# Mutations in a minibinder against a Myxococcia Dabb family protein

The surface covered by this binder was a mostly helical patch on a Dabb family protein from Myxococcia. It combined two stretches of the target chain and offered a mixture of nonpolar, polar and charged side chains. The binder was a 63-residue miniprotein with three helices.

Target sequence: MIERVVLIKLKPEFATDEQRAAIAETTAATLPQAEGVRALRIGTPADARTRRDWDLCLQVVLDDVDAVERYRVDRVHRAYADEFLKPLMAKIHVFNFERFEAVAVS

Starting binder sequence: MAREYPYTAEDEAEVDAVAEAFLRRFGRRLRGLSPERLRRFLRALRRALPRERFERFRRALLR

A model of the two together, with the target as the first chain:
């Protein structure tokens, strides 16, 4: 199981609370439709230190590295990345981690 | 696999309606996306999804 972490810095003129929320809403409606997405979490900055460096965090759960490649080239993902996100972003960092599950202690 | 769905005049009318609704809901909240850019996004999305799944996107976003 792969956790794909995406950190996005928006262009300064678009880095407002209202715009972050609108981008998050659009992302939530779009990316779950892309091939192989098992789960999606979207975060906005919780504090000023985080907001200084990043505006959005996407956490995409995919089955394996082959699923990551299918997701990368999927037309829904491409439409989102190329036509929606790219005009708004200044910087993007992408990481693919092998997921390590822990059992919660009750 | 990259899948493309046929794009008809009916689909263009649907994309125009969705774009209009999107601009009414978000308006100035998404200032970096011109109406032309928004239509490009929606056309690409409509071609990437069967009609039923595009309607799911619409309901999720514009409800």
């Amino acid at each position: 199981m792969i956790e794909r972490v995406v950190l996005i810095k928006l262009k300064p003129e678009f880095a407002t609370d209202e715009q972050r929320a609108a981008i998050a809403e659009t992302t939530a409606a779009t990316l779950p439709q892309a091939e192989g997405v098992r789960a999606l979490r979207i975060g906005t900055p919780a504090d000023a230190r985080t907001r200084r460096d990043w505006d959005l965090c996407l956490q995409v759960v995919l089955d394996d590295v082959d699923a990551v490649e299918r997701y990368r080239v999927d037309r829904v993902h491409r439409a989102y990345a190329d036509e929606f996100l790219k005009p708004l972003m200044a910087k993007i960092h992408v990481f693919n981690f092998e997921r390590f599950e822990a059992v919660a202690v009750s | 696999m990259a899948r493309e769905y046929p794009y008809t005049a009916e689909d263009e009318a649907e994309v125009d309606a969705v774009a209009e609704a999107f601009l009414r809901r978000f308006g100035r909240r998404l200032r970096g996306l011109s109406p032309e850019r928004l239509r490009r996004f929606l056309r690409a999305l409509r071609r990437a999804l069967p009609r039923e799944r595009f309607e799911r996107f619409r309901r999720a976003l514009l409800r």

In the starting design, the binder's first helix and the following loop covered the target from E18 to T26 and reached F84. Its second helix ran along the stretch from R75 to P87, and its third lay against target T26, A29, T30 and Q33.

Every structure and every effect on binding was computed rather than measured. Each variant was made from, and compared with, the baseline, meaning the best design up to that point.

## D16E

D16E left predicted affinity essentially unchanged. Neither aspartate nor glutamate made a lasting contact with the target from this position in the first helix, so the mutation only lengthened an acidic side chain outside the interface. The starting design remained the baseline.

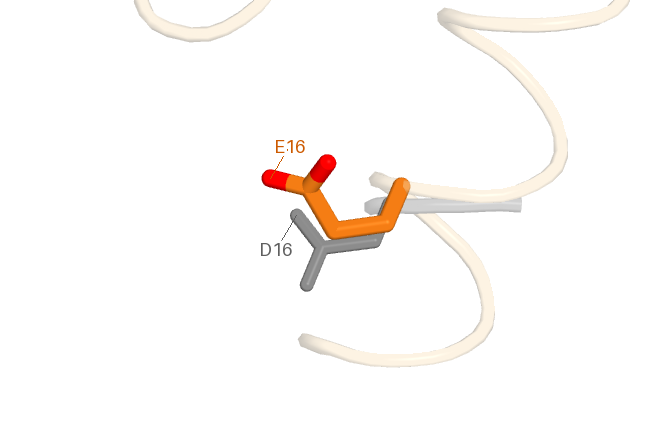
Close-up of D16E, with the old side chain in gray and the new one in orange; target residues, blue in the close-ups, are too distant to appear here. Only one of the repeated predictions is pictured each time, with dashes for its possible hydrogen bonds; some don't hold up in repeat predictions, and the text doesn't count them.

## F26L

The calculation was indifferent to F26L. In the first helix, F26 had rested against target A22 and E25, whereas leucine only grazed those residues and T26. Elsewhere, binder A2 and R37 gained hydrogen bonds and L33 reached target P87, while F57 left target T30. The ring was either dispensable or compensated for, and the mutation was not kept.

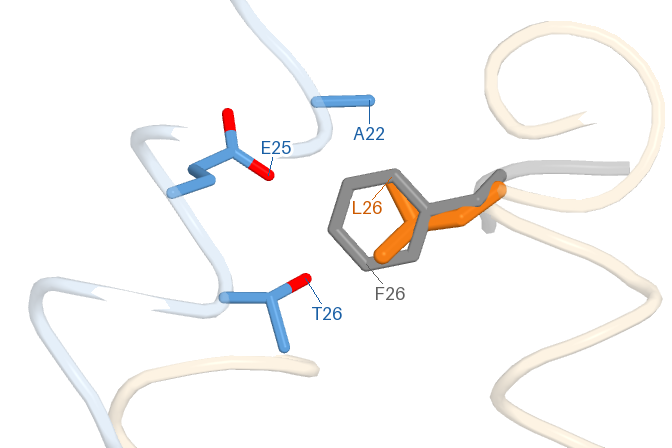
F26L beside target A22, E25 and T26.

## R31P

Predicted affinity stayed about level with R31P. In the loop after the first helix, the backbone of R31 had formed a hydrogen bond to target Q19. Proline, which has no amide hydrogen to donate, kept only a faint contact there, suggesting that the bond contributed little. The baseline retained arginine.

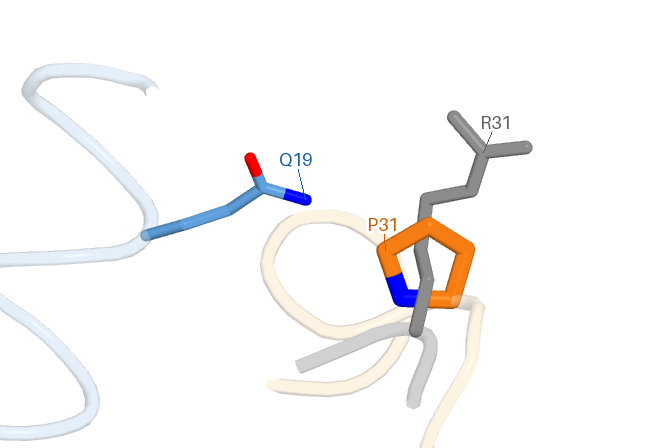
R31P near target Q19.

## A48L and L61D

Predicted affinity fell sharply when A48L was combined with L61D. Leucine at position 48, in the second helix, met target R75 and V76 as alanine had. In the third helix, L61 had lain against target T26 and A29, but aspartate made no persistent contact. Binder A44 also lost target A79, and L45 and L49 lost V76.

Placing a charge where leucine had covered methyl groups was a plausible cause, although the larger residue at 48 may also have displaced its neighbors. The two effects could not be separated, and both mutations were discarded.

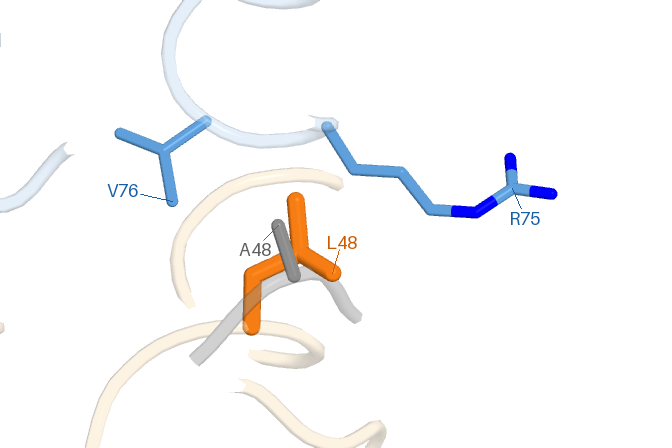
A48L with target R75 and V76.

## R31H

R31H was predicted to make little difference to binding. Like proline, histidine lost the backbone hydrogen bond to target Q19 and stayed only marginally in contact. A similar result from such different replacements strengthened the inference that this loop position was tolerant. The baseline did not change.

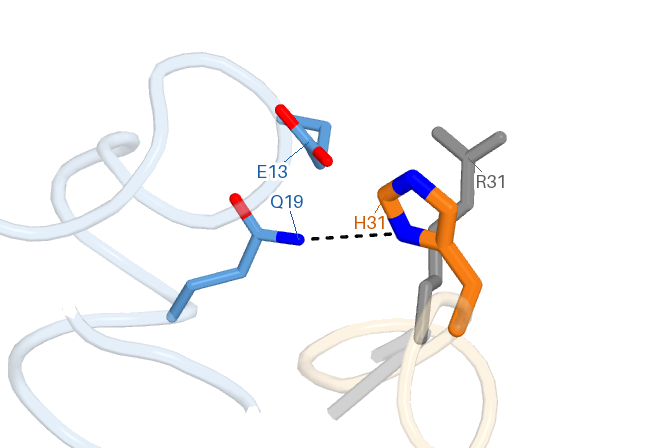
R31H with target E13 and Q19.

## R53Y

R53Y was strongly disfavored by the calculation. From the third helix, R53 had formed hydrogen bonds with both the side chain and the backbone of target Q33, which tyrosine merely brushed. Binder F41 also lost target T26, and A60 lost A29. Arginine's flexible reach and hydrogen-bond donors probably suited the carbonyl oxygens of Q33 in a way a rigid phenol could not. R53 was retained.

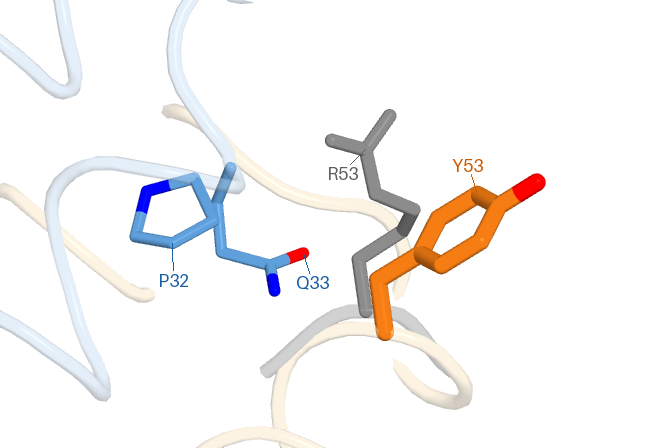
R53Y next to target P32 and Q33.

## F26M and F57Y

Together, F26M and F57Y gave about the same predicted affinity as the baseline. Methionine kept the contact with target A22 but not E25. In the third helix, tyrosine preserved phenylalanine's packing against target A29 and T30 and added a hydrogen bond to T30.

Meanwhile, binder L49 and the backbone of R53 lost their contacts with target Q33, and A60 lost A29. Gains and losses may have canceled, or all may have been minor. Neither mutation was carried forward.

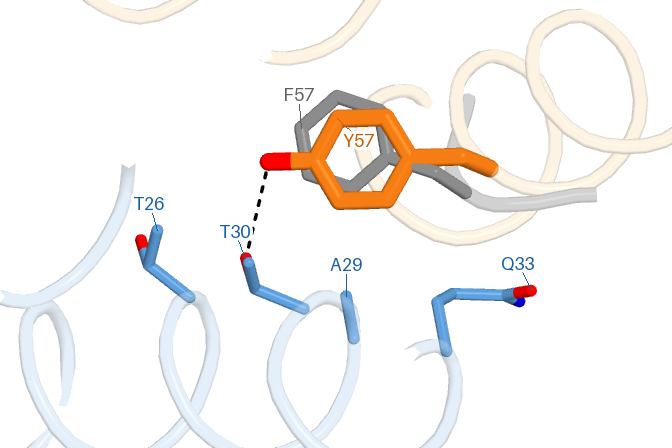
F57Y among target T26, A29, T30 and Q33.

## R3E and L61G

The pairing of R3E and L61G was predicted to impair binding. Binder position 3 had only a glancing contact with target R75, whichever charge it carried. Glycine at 61 gave up leucine's packing against target T26 and A29, leaving a trace of contact with A29.

L61G was the likelier cause, since glycine removes nonpolar surface and tends to destabilize helices. That reading agreed with the variant containing L61D, though neither tested position 61 alone. The pair was dropped.

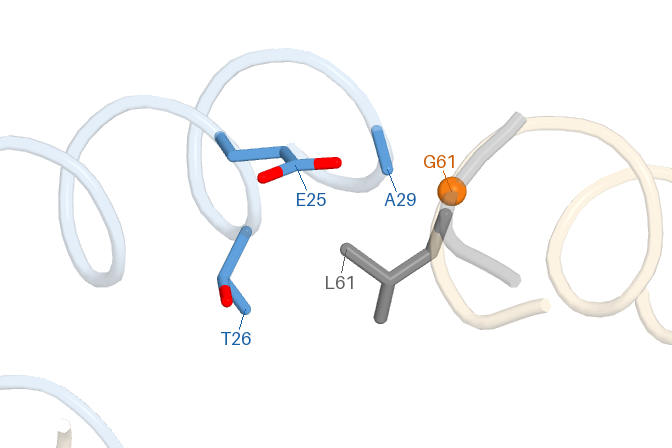
L61G opposite target E25, T26 and A29.

## L45P

Predicted affinity rose with L45P. Leucine in the second helix had contacted target T30 and V76, while proline only skimmed V76. Binder F41 lost target A79 and E83, and A44 lost A79. In return, R37 gained a hydrogen bond to the backbone of target D82, and F57 reached Q33.

These contacts did not readily explain the gain. Proline usually bends or disrupts a helix, and here it may have changed how the helix sat on the target. The L45P variant became the baseline.

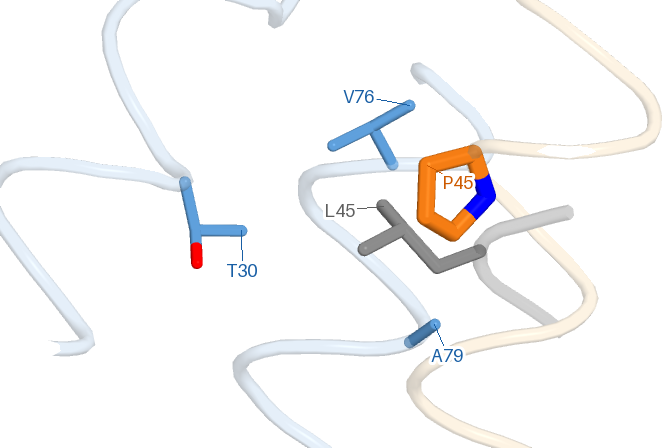
L45P with target T30, V76 and A79.

## A48Y and R63S

The calculation favored A48Y with R63S. In the new baseline, A48 scarcely reached target R75 and V76, whereas tyrosine lay against R75 and formed a hydrogen bond to it. Position 63, the binder's last residue, had no stable target contact before or after. Binder R29 gained a salt bridge with target E25, while E4 lost its bridge with R75 and F57 lost Q33.

Tyrosine can offer arginine both a flat ring and a hydroxyl, which made A48Y the more plausible contributor, although this variant did not isolate it. Both mutations joined L45P in the baseline.

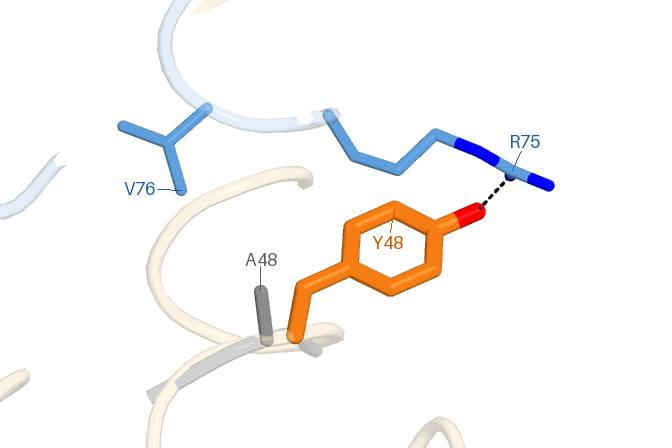
A48Y beside target R75 and V76.

## F26N

With F26N, predicted affinity hardly moved. The small polar side chain traded phenylalanine's packing against target A22 and E25 for a slight contact with A22, and binder L30 picked up target Q19. As with leucine and methionine, the position appeared not to need an aromatic ring. The mutation was not adopted.

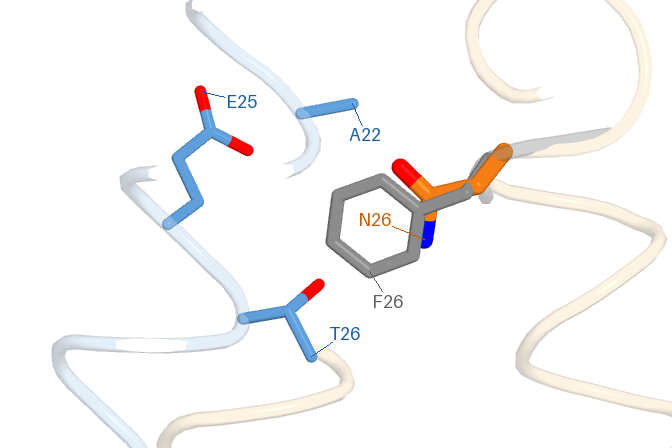
F26N near target A22, E25 and T26.

## Y48S

Predicted affinity was lower with Y48S. Serine lost tyrosine's packing and hydrogen bond with target R75 and sat at the limit of contact with R75 and V76. Binder E4 regained its salt bridge with R75, R29 exchanged its bridge with target E25 for a backbone hydrogen bond to Q19, and R31 lost its own bond to Q19.

Because S63 was present in both designs, this comparison isolated the value of Y48. A hydroxyl on a short side chain apparently could not replace the ring and its reach, so tyrosine stayed.

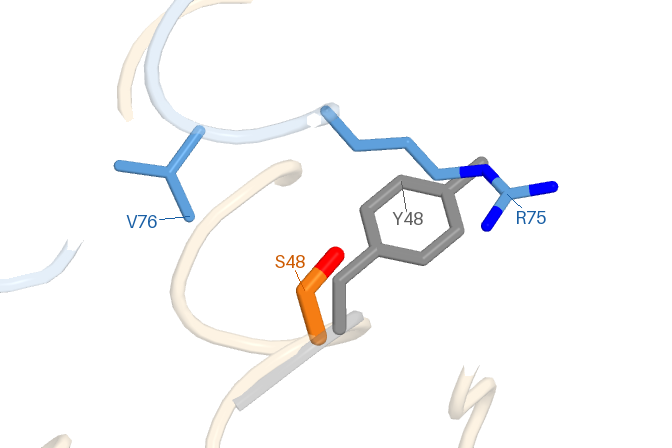
Y48S facing target R75 and V76.

## L49F

L49F was disfavored by the calculation. In the loop before the third helix, phenylalanine contacted target Q33 and V76 just as leucine had. However, the side chain of binder R53 lost its hydrogen bonds to Q33, and gains elsewhere, including a salt bridge from E4 to target R75, did not compensate. The larger ring may have disturbed the fit between R53 and Q33. The baseline kept leucine.

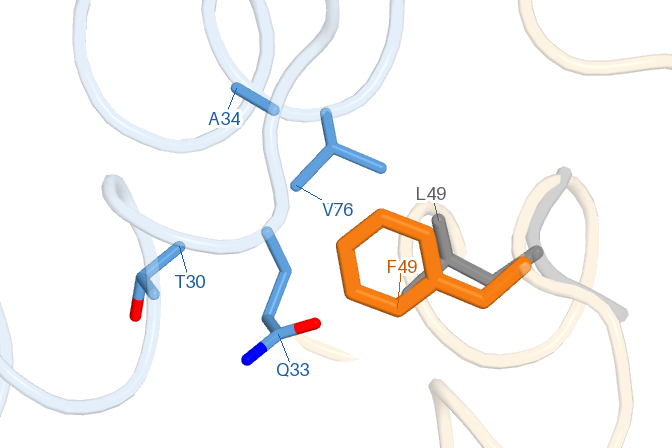
L49F among target T30, Q33, A34 and V76.

## L49Y

Predicted affinity fell with L49Y. Tyrosine kept leucine's contacts with target Q33 and V76 and added a hydrogen bond to the Q33 backbone, while binder A44 and P45 settled against V76. Yet R53 again lost its bond to the Q33 side chain, and F57 lost target A29. Both aromatic replacements thus pointed to the same inference, that bulk at 49 came at the expense of R53. The mutation was set aside.

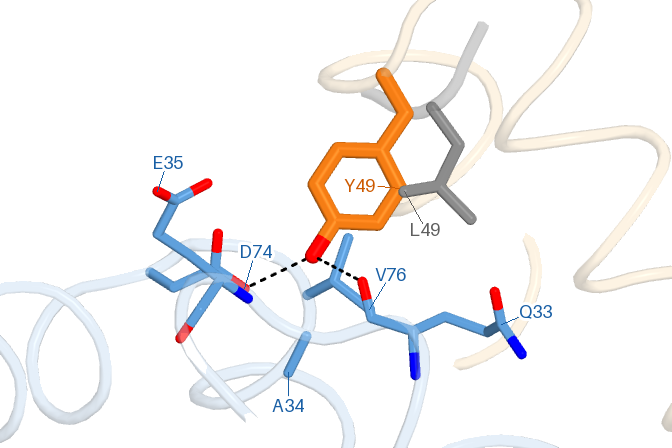
L49Y with target Q33, A34, E35, D74 and V76.

## G32W and R40H

G32W with R40H was predicted to impair binding severely. Glycine in the loop after the first helix had only approached target F14, P87 and L88, whereas tryptophan pressed against F14, F84 and L88. In the second helix, histidine at 40 still touched target E83 but lost arginine's salt bridge. The backbone bond from binder R31 to target Q19 also disappeared.

Histidine is shorter than arginine and mostly neutral, so it was probably a poorer partner for glutamate. Replacing glycine may also have strained the loop despite the added packing. Either mutation could have been responsible, and neither was kept.

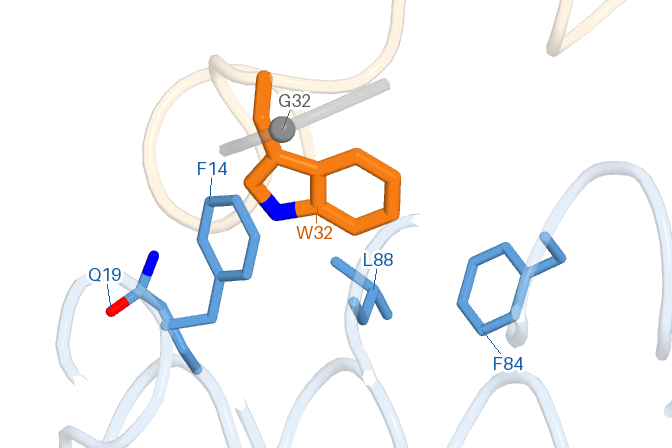
G32W with target F14, Q19, F84 and L88.

## F26H and F57L

The variant carrying F26H and F57L had lower predicted affinity. Histidine gave up phenylalanine's packing against target A22 and E25, retaining a weak contact with E25, while leucine at 57 still met target A29 and T30. Binder R25 lost its salt bridge with E25, and Y48 its hydrogen bond to target R75, although L30 and L33 gained contacts with target Q19 and L88, respectively.

The earlier tolerance at 26 cast suspicion on the smaller side chain at 57, but an effect specific to histidine could not be excluded. The baseline stood.

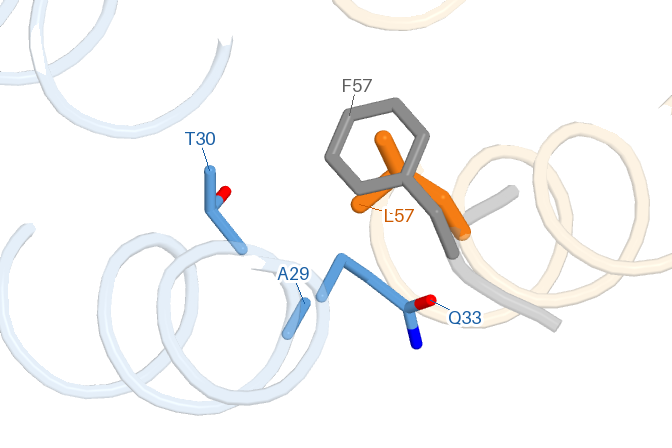
F57L beside target A29, T30 and Q33.

## R56T

R56T was neither favored nor disfavored by the calculation. Arginine and threonine alike made only passing contact with target Q33 from the third helix. Binder Y48 lost its hydrogen bond to target R75 without an evident penalty, hinting that the tyrosine's packing mattered more than that bond. The mutation was not retained.

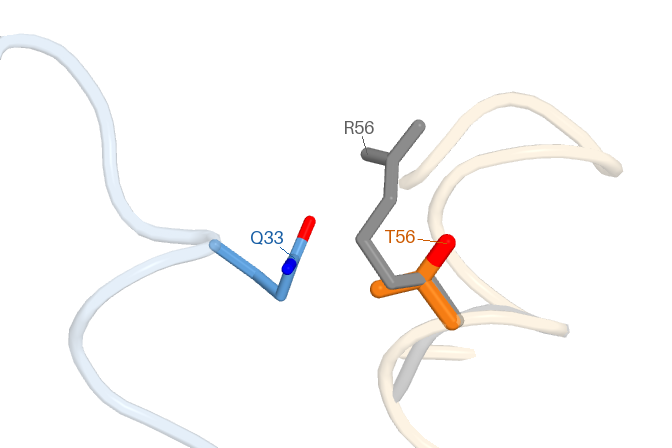
R56T near target Q33.

## The final design and what the predictions favored

The best design carried L45P, A48Y and R63S. The calculation strongly favored it over the starting design, and its interface was modeled with confidence.

Final binder sequence: MAREYPYTAEDEAEVDAVAEAFLRRFGRRLRGLSPERLRRFLRAPRRYLPRERFERFRRALLS

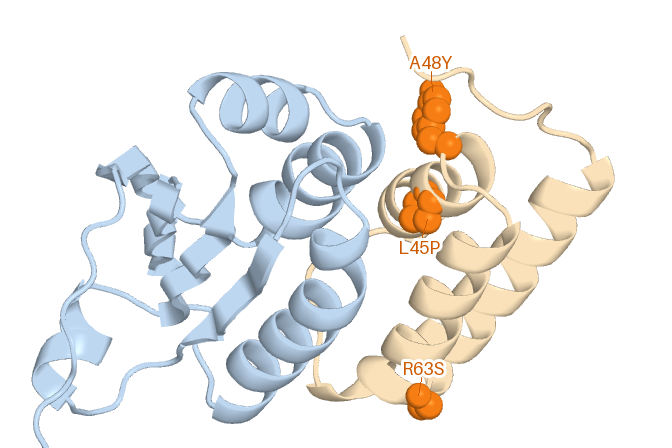
The whole final complex, with the target in pale blue, the binder in pale orange and the side chains that differ from the start as orange spheres.

The predictions favored a binder that covered the target's helices with nonpolar side chains and supplied polar partners for Q33, R75 and E83. Binder F41 lay against target T26, T30, Y80 and F84, supported by F22, L30 and L33, although none of these binder positions was varied. The clearest preferences were for arginine at 53 to bond with target Q33, tyrosine at 48 to lie along R75, and leucine at 49 to contact Q33 and V76. Proline was preferred to leucine at 45 for reasons that remained unclear.

Paired mutations gave weaker support for leucine at 61, an aromatic ring at 57, glycine at 32 and arginine at 40, opposite target E83. Binder positions 16, 31 and 56 tolerated the replacements tried, as did 26 in most variants.

The predictions argued against aromatic residues at 49, tyrosine at 53, serine at 48 and, less certainly, aspartate or glycine at 61. They also cautioned against judging a mutation by its own new contacts, since a side chain could gain a hydrogen bond while a neighbor lost one and predicted affinity fell.